The target is the HTH gntR-type domain-containing protein from Bacteria.

Target sequence: MKFDETKPIYLQIKEEIENAIISGALKEDEVIPSIRVLAQQYKLNPQTVSNAVSELLNEGYLYKKRGIGMFVQSGSKQKLKKRRSEEFRQKDLKKVILKSRSLGIERDDLIEIIDSLYLKEY

Starting binder sequence: LDELFARLFRLRNELDGDADEIRREAEEILREAEEIFRRTGDRYLDDLAGIRYMANMIIYYLDQRSQ

The two are predicted to dock like this:
Amino acid sequence: MKFDETKPIYLQIKEEIENAIISGALKEDEVIPSIRVLAQQYKLNPQTVSNAVSELLNEGYLYKKRGIGMFVQSGSKQKLKKRRSEEFRQKDLKKVILKSRSLGIERDDLIEIIDSLYLKEY
Amino acid sequence: LDELFARLFRLRNELDGDADEIRREAEEILREAEEIFRRTGDRYLDDLAGIRYMANMIIYYLDQRSQ
Repeated sequence: MKFDETKPIYLQIKEEIENAIISGALKEDEVIPSIRVLAQQYKLNPQTVSNAVSELLNEGYLYKKRGIGMFVQSGSKQKLKKRRSEEFRQKDLKKVILKSRSLGIERDDLIEIIDSLYLKEY
Repeated sequence: LDELFARLFRLRNELDGDADEIRREAEEILREAEEIFRRTGDRYLDDLAGIRYMANMIIYYLDQRSQ
């Protein structure tokens, strides 16, 4: 895995785990690998992985069973999807659409792009 | 278990290869890990969770690969 050197590595690991929850690669109420195993897999210092995991625990996306491990909290997939969708709509999508307008891209051209992309591979 | 991790690391390092072949091998690794879990129970729970996570993330990366 390649890390973006412009962003803190622990945030990139946090995003990876969030992506795993959203995609179903990690299922709700399923045990996740320990900090030791995750650090080995990413070839990172365990403290970096611990920082990412601690934030997910504090935010309620993971829970701990003492002596057993850490698990994906029930409901996390939908909560993360909602948060990511709202953040994307308010920050990224709005920004791209306004930039498209400033570059002279017509509304109907944008709609054709949307239709094409939504119909692809159906 | 060490063999399964080694195979997974190789797949992750070669994600720009043949997607169908990579997916097939990742899915085979998952089946092998499940068989090990059935025979060993919780003895290797953490390592098996790691294998499952890594294999599923490889499949996720394939789905995100852009052409």

Structures and effects alike were computed, not measured: each reported effect rests on an interface score from a structure prediction model.

## Trial 1: R12Q

The first swap replaced Arg12, in the binder's first helix, with glutamine. In the starting design, the arginine side chain hydrogen-bonded to the backbone of the target's Gln41.

This variant was predicted to stabilize the complex, and R12Q was carried into the baseline. Gln12 made no steady contact with the target, so the swap gave up a hydrogen bond and gained nothing visible in return. The contacts do not explain the improvement.

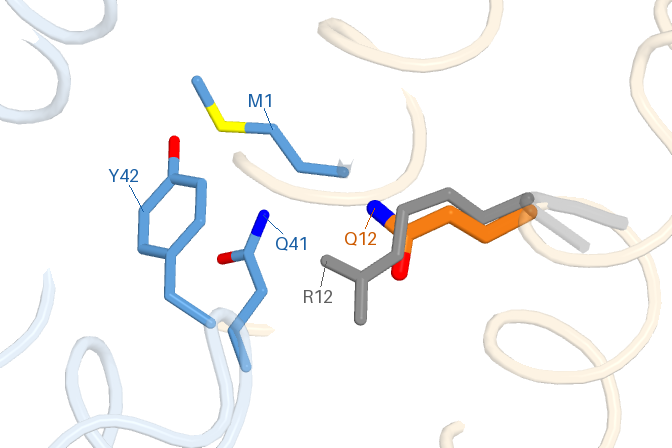
R12Q, with the old side chain in gray, the new one in orange and target residues Met1, Gln41 and Tyr42 in blue. Throughout, dashed lines are the polar contacts of just the one model drawn; the text goes by what most predictions agree on, which may be fewer bonds.

## Trial 2: D46T + D47W

Two neighboring aspartates in the binder's third helix were replaced together. Asp46 hydrogen-bonded to Ser34 of the target, through both its side chain and its backbone, packed against Ser34 and Val37, and formed a salt bridge with Arg36. Asp47 formed a second salt bridge with Arg36.

Predicted binding was weaker, so the baseline stayed as it was. Thr46 made only marginal contact with a run of target residues from Val31 to Val37 and with Ile68, while Trp47 grazed Val37. Ala49 of the binder picked up packing on Val31. The likely reason is charge: neither threonine nor tryptophan can pair with a positive arginine. The two swaps were not separated.

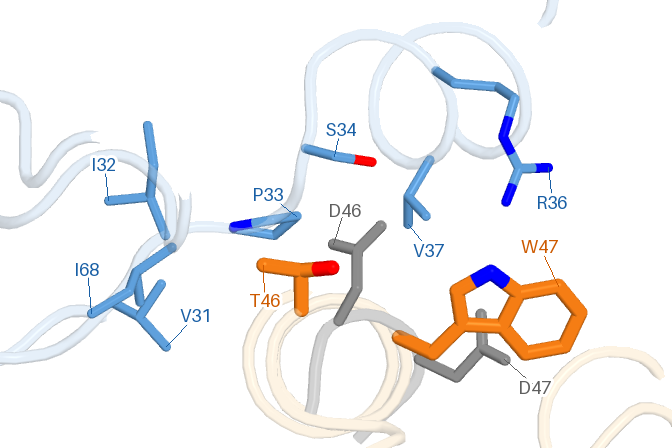
D46T + D47W, shown with target residues Val31, Ile32, Pro33, Ser34, Arg36, Val37 and Ile68.

## Trial 3: M57G + Y61E

Both swaps fell near the end of the binder's third helix. Met57 packed against the target's Ala20. Tyr61 packed against the target's Glu16 and hydrogen-bonded to it.

The variant was predicted to bind much worse, and neither swap was kept. The model did not settle on a placement that could be trusted, so the new contacts cannot be read. One plausible cause is that Glu61 would bring a negative charge toward the negative Glu16, but glycine also removed the whole Met57 side chain, and the pair leaves the two effects tangled.

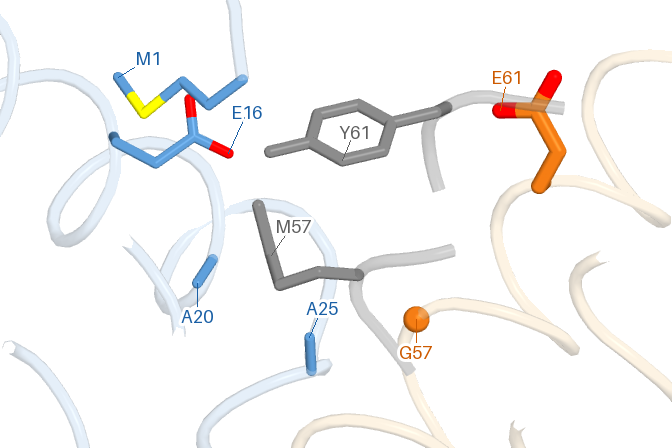
M57G + Y61E, shown with target residues Met1, Glu16, Ala20 and Ala25.

## Trial 4: R52F + N56F

Here two polar residues of the third helix both became phenylalanine. Arg52 formed a salt bridge with the target's Glu30, packed against it, and hydrogen-bonded to the backbone of Val31. Asn56 packed on the target's Ala25 and hydrogen-bonded to its backbone.

This pair was predicted to destabilize the complex strongly, and the baseline did not change. Again the predicted placement was too uncertain to give reliable contacts. Phenylalanine has neither the charge to pair with Glu30 nor a polar side-chain group to replace the lost hydrogen bonds, which probably mattered, though the share of each swap is unknown.

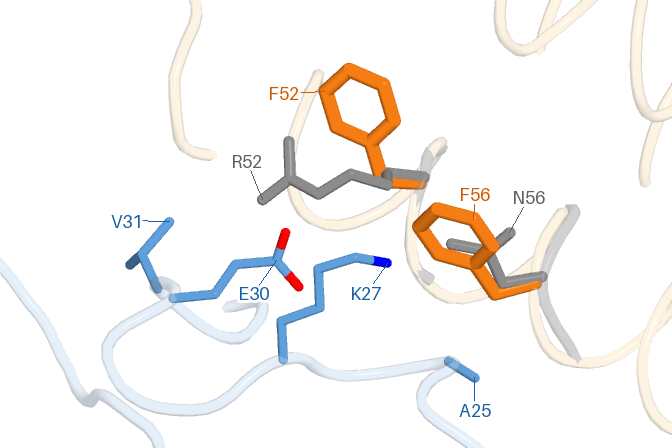
R52F + N56F laid onto the earlier design's pose, with target residues Ala25, Lys27, Glu30 and Val31.

## Trial 5: N56K

This variant tested position 56 alone, with lysine in place of asparagine. In the baseline, Asn56 still packed on the target's Ala25 and hydrogen-bonded to its backbone.

Predicted binding was weaker, and asparagine stayed. Lys56 kept the packing on Ala25 but lost the hydrogen bond, and its positive charge sat close to the target's Lys27. Elsewhere, the binder's Phe5 gained packing on Val37 and Gln12 gained contacts with Met1, including a hydrogen bond to its backbone, while Phe9 lost its packing on Gln41. Repulsion between the two lysines is the likely cost.

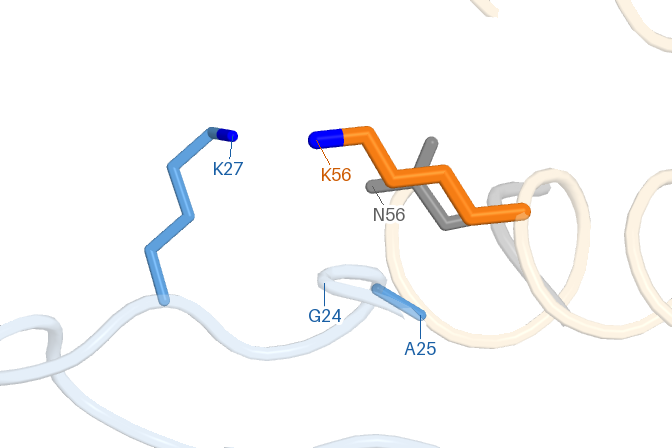
N56K, shown with target residues Gly24, Ala25 and Lys27.

## Trial 6: Y53W

Tyr53, in the middle of the third helix, had the broadest set of contacts in the binder. It packed on the target's Ala20, Leu26, Pro33, Leu38 and Tyr42, and also hydrogen-bonded to Tyr42. The swap put tryptophan there.

The variant was predicted to bind far worse, so Tyr53 remained in the baseline. No dependable placement came out of the prediction, and the contacts of Trp53 are therefore unknown. Tryptophan is also aromatic, so loss of aromaticity cannot be the reason; its larger size, among so many neighbors, may be.

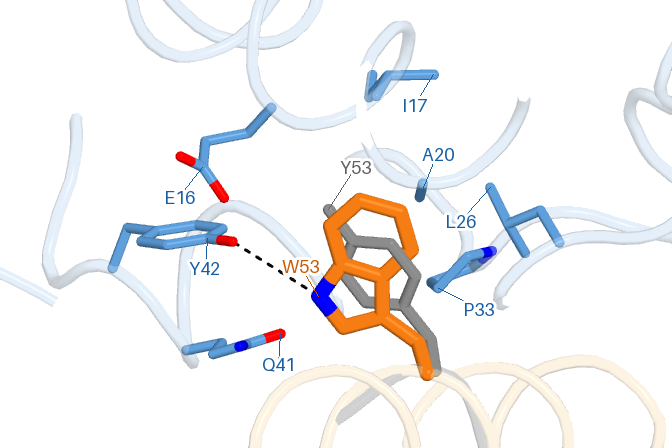
Y53W, shown with target residues Glu16, Ile17, Ala20, Leu26, Pro33, Gln41 and Tyr42.

## Trial 7: D47Q + N56L

Asp47 held its salt bridge with the target's Arg36, and Asn56 its packing and backbone hydrogen bond at Ala25. The variant made the first residue glutamine and the second leucine.

Together they were predicted to destabilize the complex by a large margin, and neither was carried forward. Gln47 had no steady contact with the target. Leu56 still packed on Ala25, but without the hydrogen bond. The binder's Gln12 gained contacts with Met1, Ala49 lost its packing on Pro33, and Arg52 came close to the like-charged Lys27. A neutral glutamine cannot form the salt bridge, which probably explains part of the loss; how much came from leucine is open.

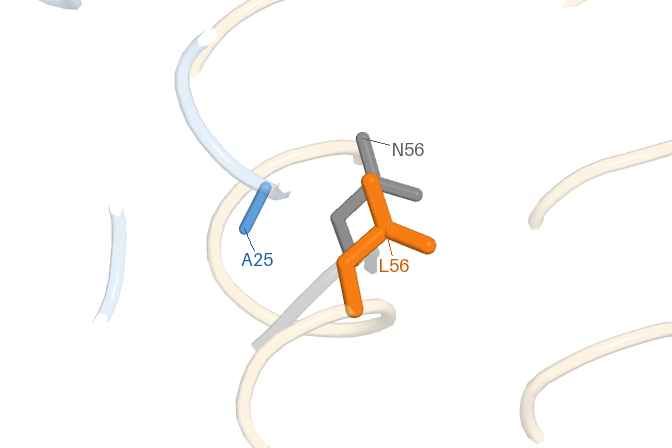
The N56L part of D47Q + N56L, shown with target residue Ala25.

## Trial 8: M54E + Y60L

Met54 packed on the target's Gln41, and Tyr60 packed on Asn19 and Ser23. This variant placed glutamate at position 54 and leucine at position 60.

It was predicted to bind much worse, leaving the baseline untouched. The model gave no reliable placement, so the new contacts could not be judged. Glutamate put a charge where a neutral side chain had packed, and leucine removed an aromatic ring; either change could have contributed, and nothing here separates them.

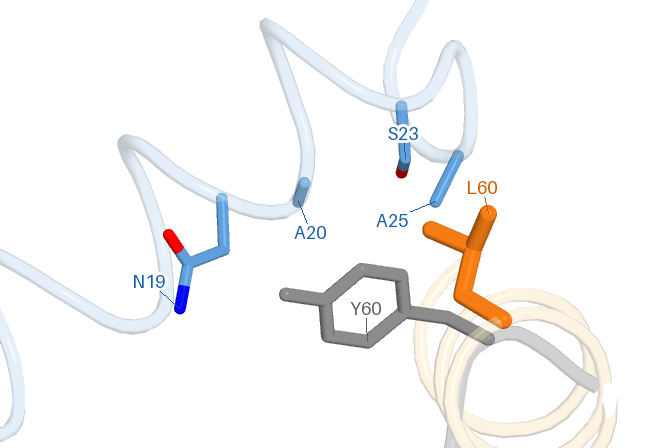
The Y60L part of M54E + Y60L laid onto the earlier design's pose, with target residues Asn19, Ala20, Ser23 and Ala25.

## Trial 9: A49L + Y61H

At position 49, a small alanine that packed on the target's Pro33 became leucine. At position 61, the tyrosine that packed on and hydrogen-bonded to Glu16 became histidine.

Predicted binding was stronger, and both swaps joined the baseline. Leu49 packed on Val31 as well as Pro33. His61 kept the hydrogen bond to Glu16 but not the packing. Gln12 now packed on the target's Met1 and Met54 on its Tyr42, while Phe9 lost its packing on Gln41 and Asn56 its hydrogen bond to the backbone of Ala25. The larger hydrophobic side chain at 49 may have helped, but the pair does not show which swap did the work.

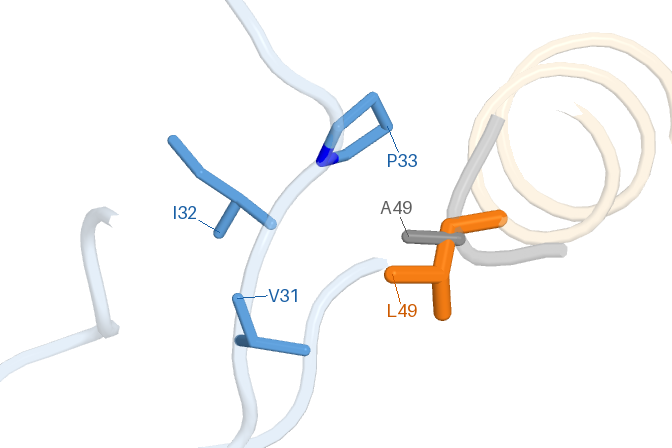
The A49L part of A49L + Y61H, shown with target residues Val31, Ile32 and Pro33.

## Trial 10: A19P + H61Y

Ala19, in the binder's second helix, had no steady contact with the target. His61 hydrogen-bonded to the target's Glu16. The variant put proline at 19 and returned tyrosine to 61.

It was predicted to bind worse, so Ala19 and His61 stayed. Pro19 also made no steady contact. Tyr61 hydrogen-bonded to Glu16 and packed on it, more than the histidine had done. Met57 gained packing on the target's Ala25, and Tyr53 lost its packing on Pro33. The contacts at the swapped positions do not account for the drop, and the two swaps cannot be told apart.

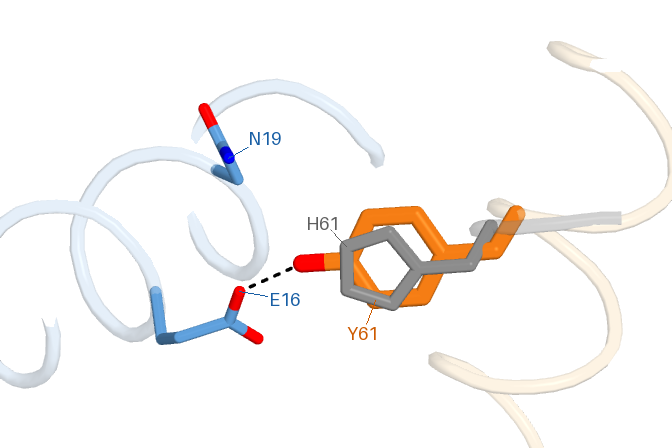
The H61Y part of A19P + H61Y, shown with target residues Glu16 and Asn19.

## Trial 11: D47E + H61Q

This variant lengthened the acid at 47, which paired with the target's Arg36, and replaced His61, which hydrogen-bonded to Glu16, with glutamine.

The pair was predicted to destabilize the complex, and the baseline was kept. Glu47 preserved the salt bridge, as its charge would suggest, but Gln61 made only slight contact with Glu16. The backbone of the binder's Gly50 gained a hydrogen bond to Gln41 and Met57 packed on Ala25, while Tyr53 lost Pro33 and Met54 lost Tyr42. The missing hydrogen bond at 61 may be part of the cost, though the longer acid was not tested alone.

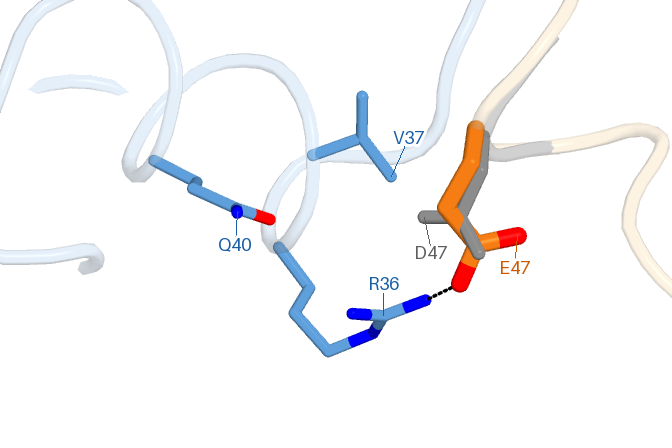
The D47E part of D47E + H61Q, shown with target residues Arg36, Val37 and Gln40.

## Trial 12: I51N

Ile51, in the third helix, had only marginal contact with the target's Gln41. The swap made it asparagine.

Predicted binding was much weaker, and isoleucine stayed. This happened even though Asn51 formed a hydrogen bond to Gln41 and Phe5 gained packing on the target's Lys43. Leu49 lost Val31, and Tyr53 lost Pro33. Replacing a hydrophobic side chain with a polar one may have cost more than the new hydrogen bond returned, perhaps within the binder itself, which these contacts do not show.

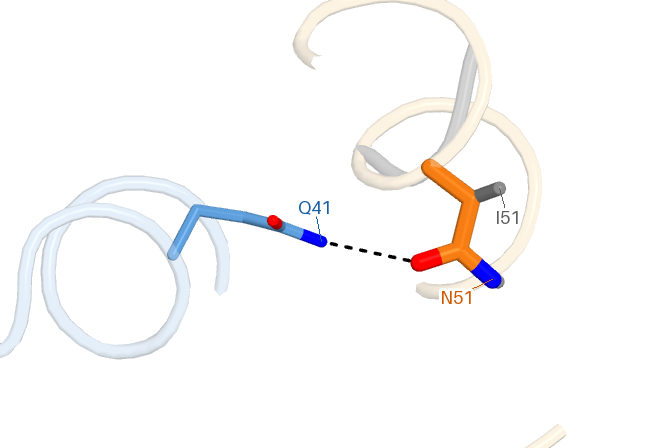
I51N, shown with target residue Gln41.

## Trial 13: F37K + L49A

Phe37, in the second helix, made no steady contact with the target. Leu49 packed on the target's Val31 and Pro33. They became lysine and alanine.

The variant was predicted to bind about as well as the baseline, which was left unchanged. Lys37 likewise found no steady contact, and Ala49 kept Pro33 but lost Val31. Phe9 regained packing on Gln41, Leu45 packed on Val31, and the backbone of Gly50 hydrogen-bonded to Gln41; Gln12 lost Met1 and Met54 lost Tyr42. The smaller side chain at 49 reached less of the target, but these other gains may have made up for it.

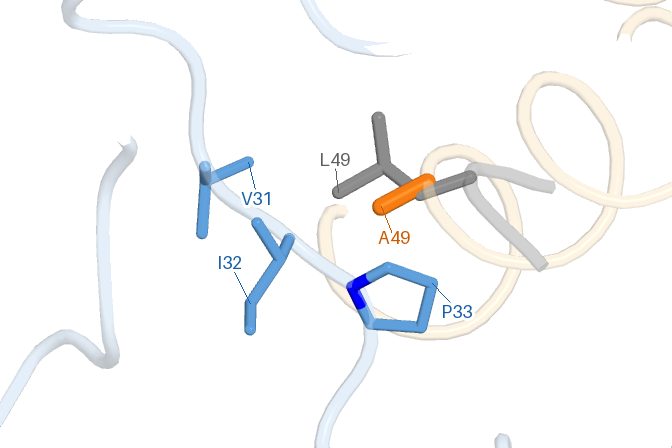
The L49A part of F37K + L49A, shown with target residues Val31, Ile32 and Pro33.

## Trial 14: I51L

Position 51 was varied again, this time from isoleucine to leucine, a hydrophobic residue of the same size. Ile51 still only grazed the target's Gln41.

The variant was predicted to bind worse, and Ile51 was retained. Leu51 touched Gln41 just as lightly, and the backbone of Gly50 gained a hydrogen bond to that same residue. Nothing in the contacts explains the loss.

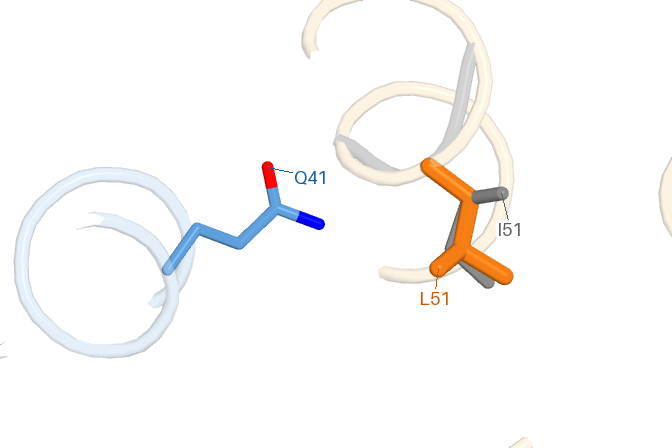
I51L, shown with target residue Gln41.

## Trial 15: Q12R + H61F

Gln12 now packed on the target's Met1 and Tyr42 and shared a backbone-to-backbone hydrogen bond with Met1. His61 hydrogen-bonded to Glu16. The variant returned arginine to 12 and put phenylalanine at 61.

No clear change in binding was predicted, and neither swap was adopted. Arg12 packed on Met1 and formed a salt bridge with Glu16, while Phe61 packed on Glu16 without a hydrogen bond. Phe5 gained Val37, Asn13 gained contacts with Met1 and the backbone of Lys2, and Leu49 lost Val31. The new salt bridge may have offset the hydrogen bonds that were lost.

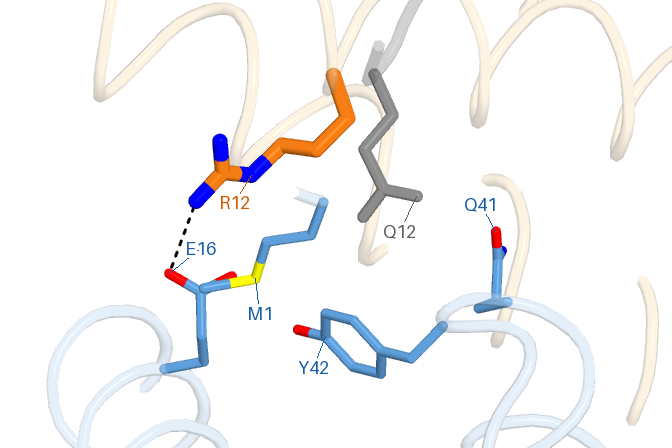
The Q12R part of Q12R + H61F, shown with target residues Met1, Glu16, Gln41 and Tyr42.

## Trial 16: F9D + M54F

Phe9, in the first helix, packed on the target's Lys43. Met54, in the third, packed on Gln41 and Tyr42. They became aspartate and phenylalanine.

The pair was predicted to stabilize the complex, and both swaps entered the baseline. Asp9 formed a salt bridge with Lys43, and Phe54 packed on Leu38 as well as Gln41 and Tyr42. Phe5 gained packing on Val37 and a hydrogen bond from its backbone to Gln41. Gln12 hydrogen-bonded to Gln41 but lost Met1, and Asp46 lost Val37. An acid facing a lysine and an aromatic ring beside a tyrosine both suit their surroundings, so either or both may have helped.

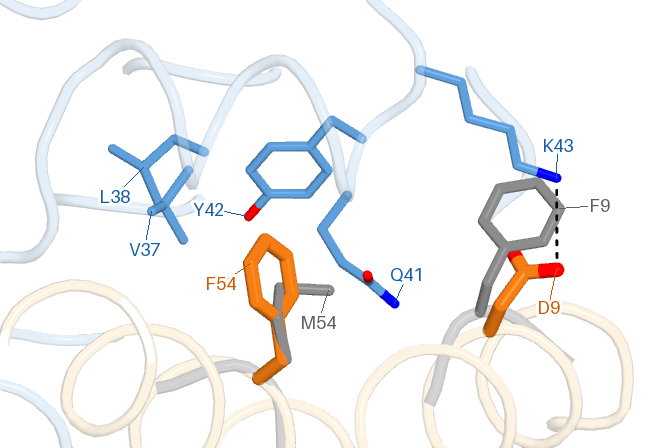
F9D + M54F, shown with target residues Val37, Leu38, Gln41, Tyr42 and Lys43.

## The best design

The last baseline was the best design overall, with predicted binding far stronger than at the start. It carried R12Q, A49L, Y61H, F9D and M54F.

Final binder sequence: LDELFARLDRLQNELDGDADEIRREAEEILREAEEIFRRTGDRYLDDLLGIRYFANMIIYHLDQRSQ

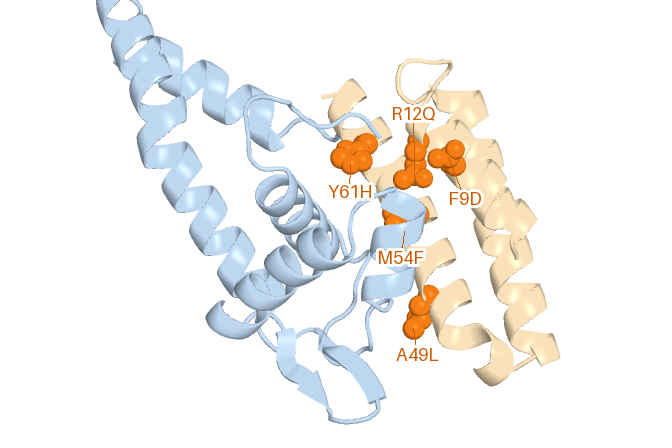
The whole final complex, with the target in pale blue, the binder in pale orange and the side chains that differ from the start as orange spheres.

## What this target wants from a binder

The predictions favored a third helix that carried most of the interface, with the first helix supporting it. Acids suited the target's basic residues: Asp46 and Asp47 faced Arg36, and Asp9 faced Lys43. Every variant that changed 47 was predicted to be worse, even with glutamate, but always alongside another swap. Arg52 was the matching base for Glu30.

Tyr53 was the central aromatic contact, and tryptophan was a poor substitute in the one direct test. Phe54 extended the aromatic and hydrophobic surface over Leu38, Gln41 and Tyr42, while glutamate there belonged to a much weaker pair. Tyr60 served Asn19 and Ser23, and Met57 served Ala20; both were only ever changed in pairs that were predicted to fail badly.

Near Ala25, the predictions favored a neutral, polar Asn56. Lysine was worse on its own, and phenylalanine and leucine were worse in pairs. Position 51 favored isoleucine over both asparagine and leucine, despite its slight contact with the target.

Other positions were less settled. Glutamine at 12 was better than arginine when first tested, yet arginine came back later without a clear penalty, in a pair. Leucine at 49 arrived with a gain, but alanine did about as well alongside another swap. At 61, histidine kept a hydrogen bond to Glu16, and phenylalanine was tolerated in a pair; the predictions gave no support for glutamate there.

Above all, they advise against putting positive charge near Lys27, giving up the acids that face Arg36, or judging a swap by its new contacts alone.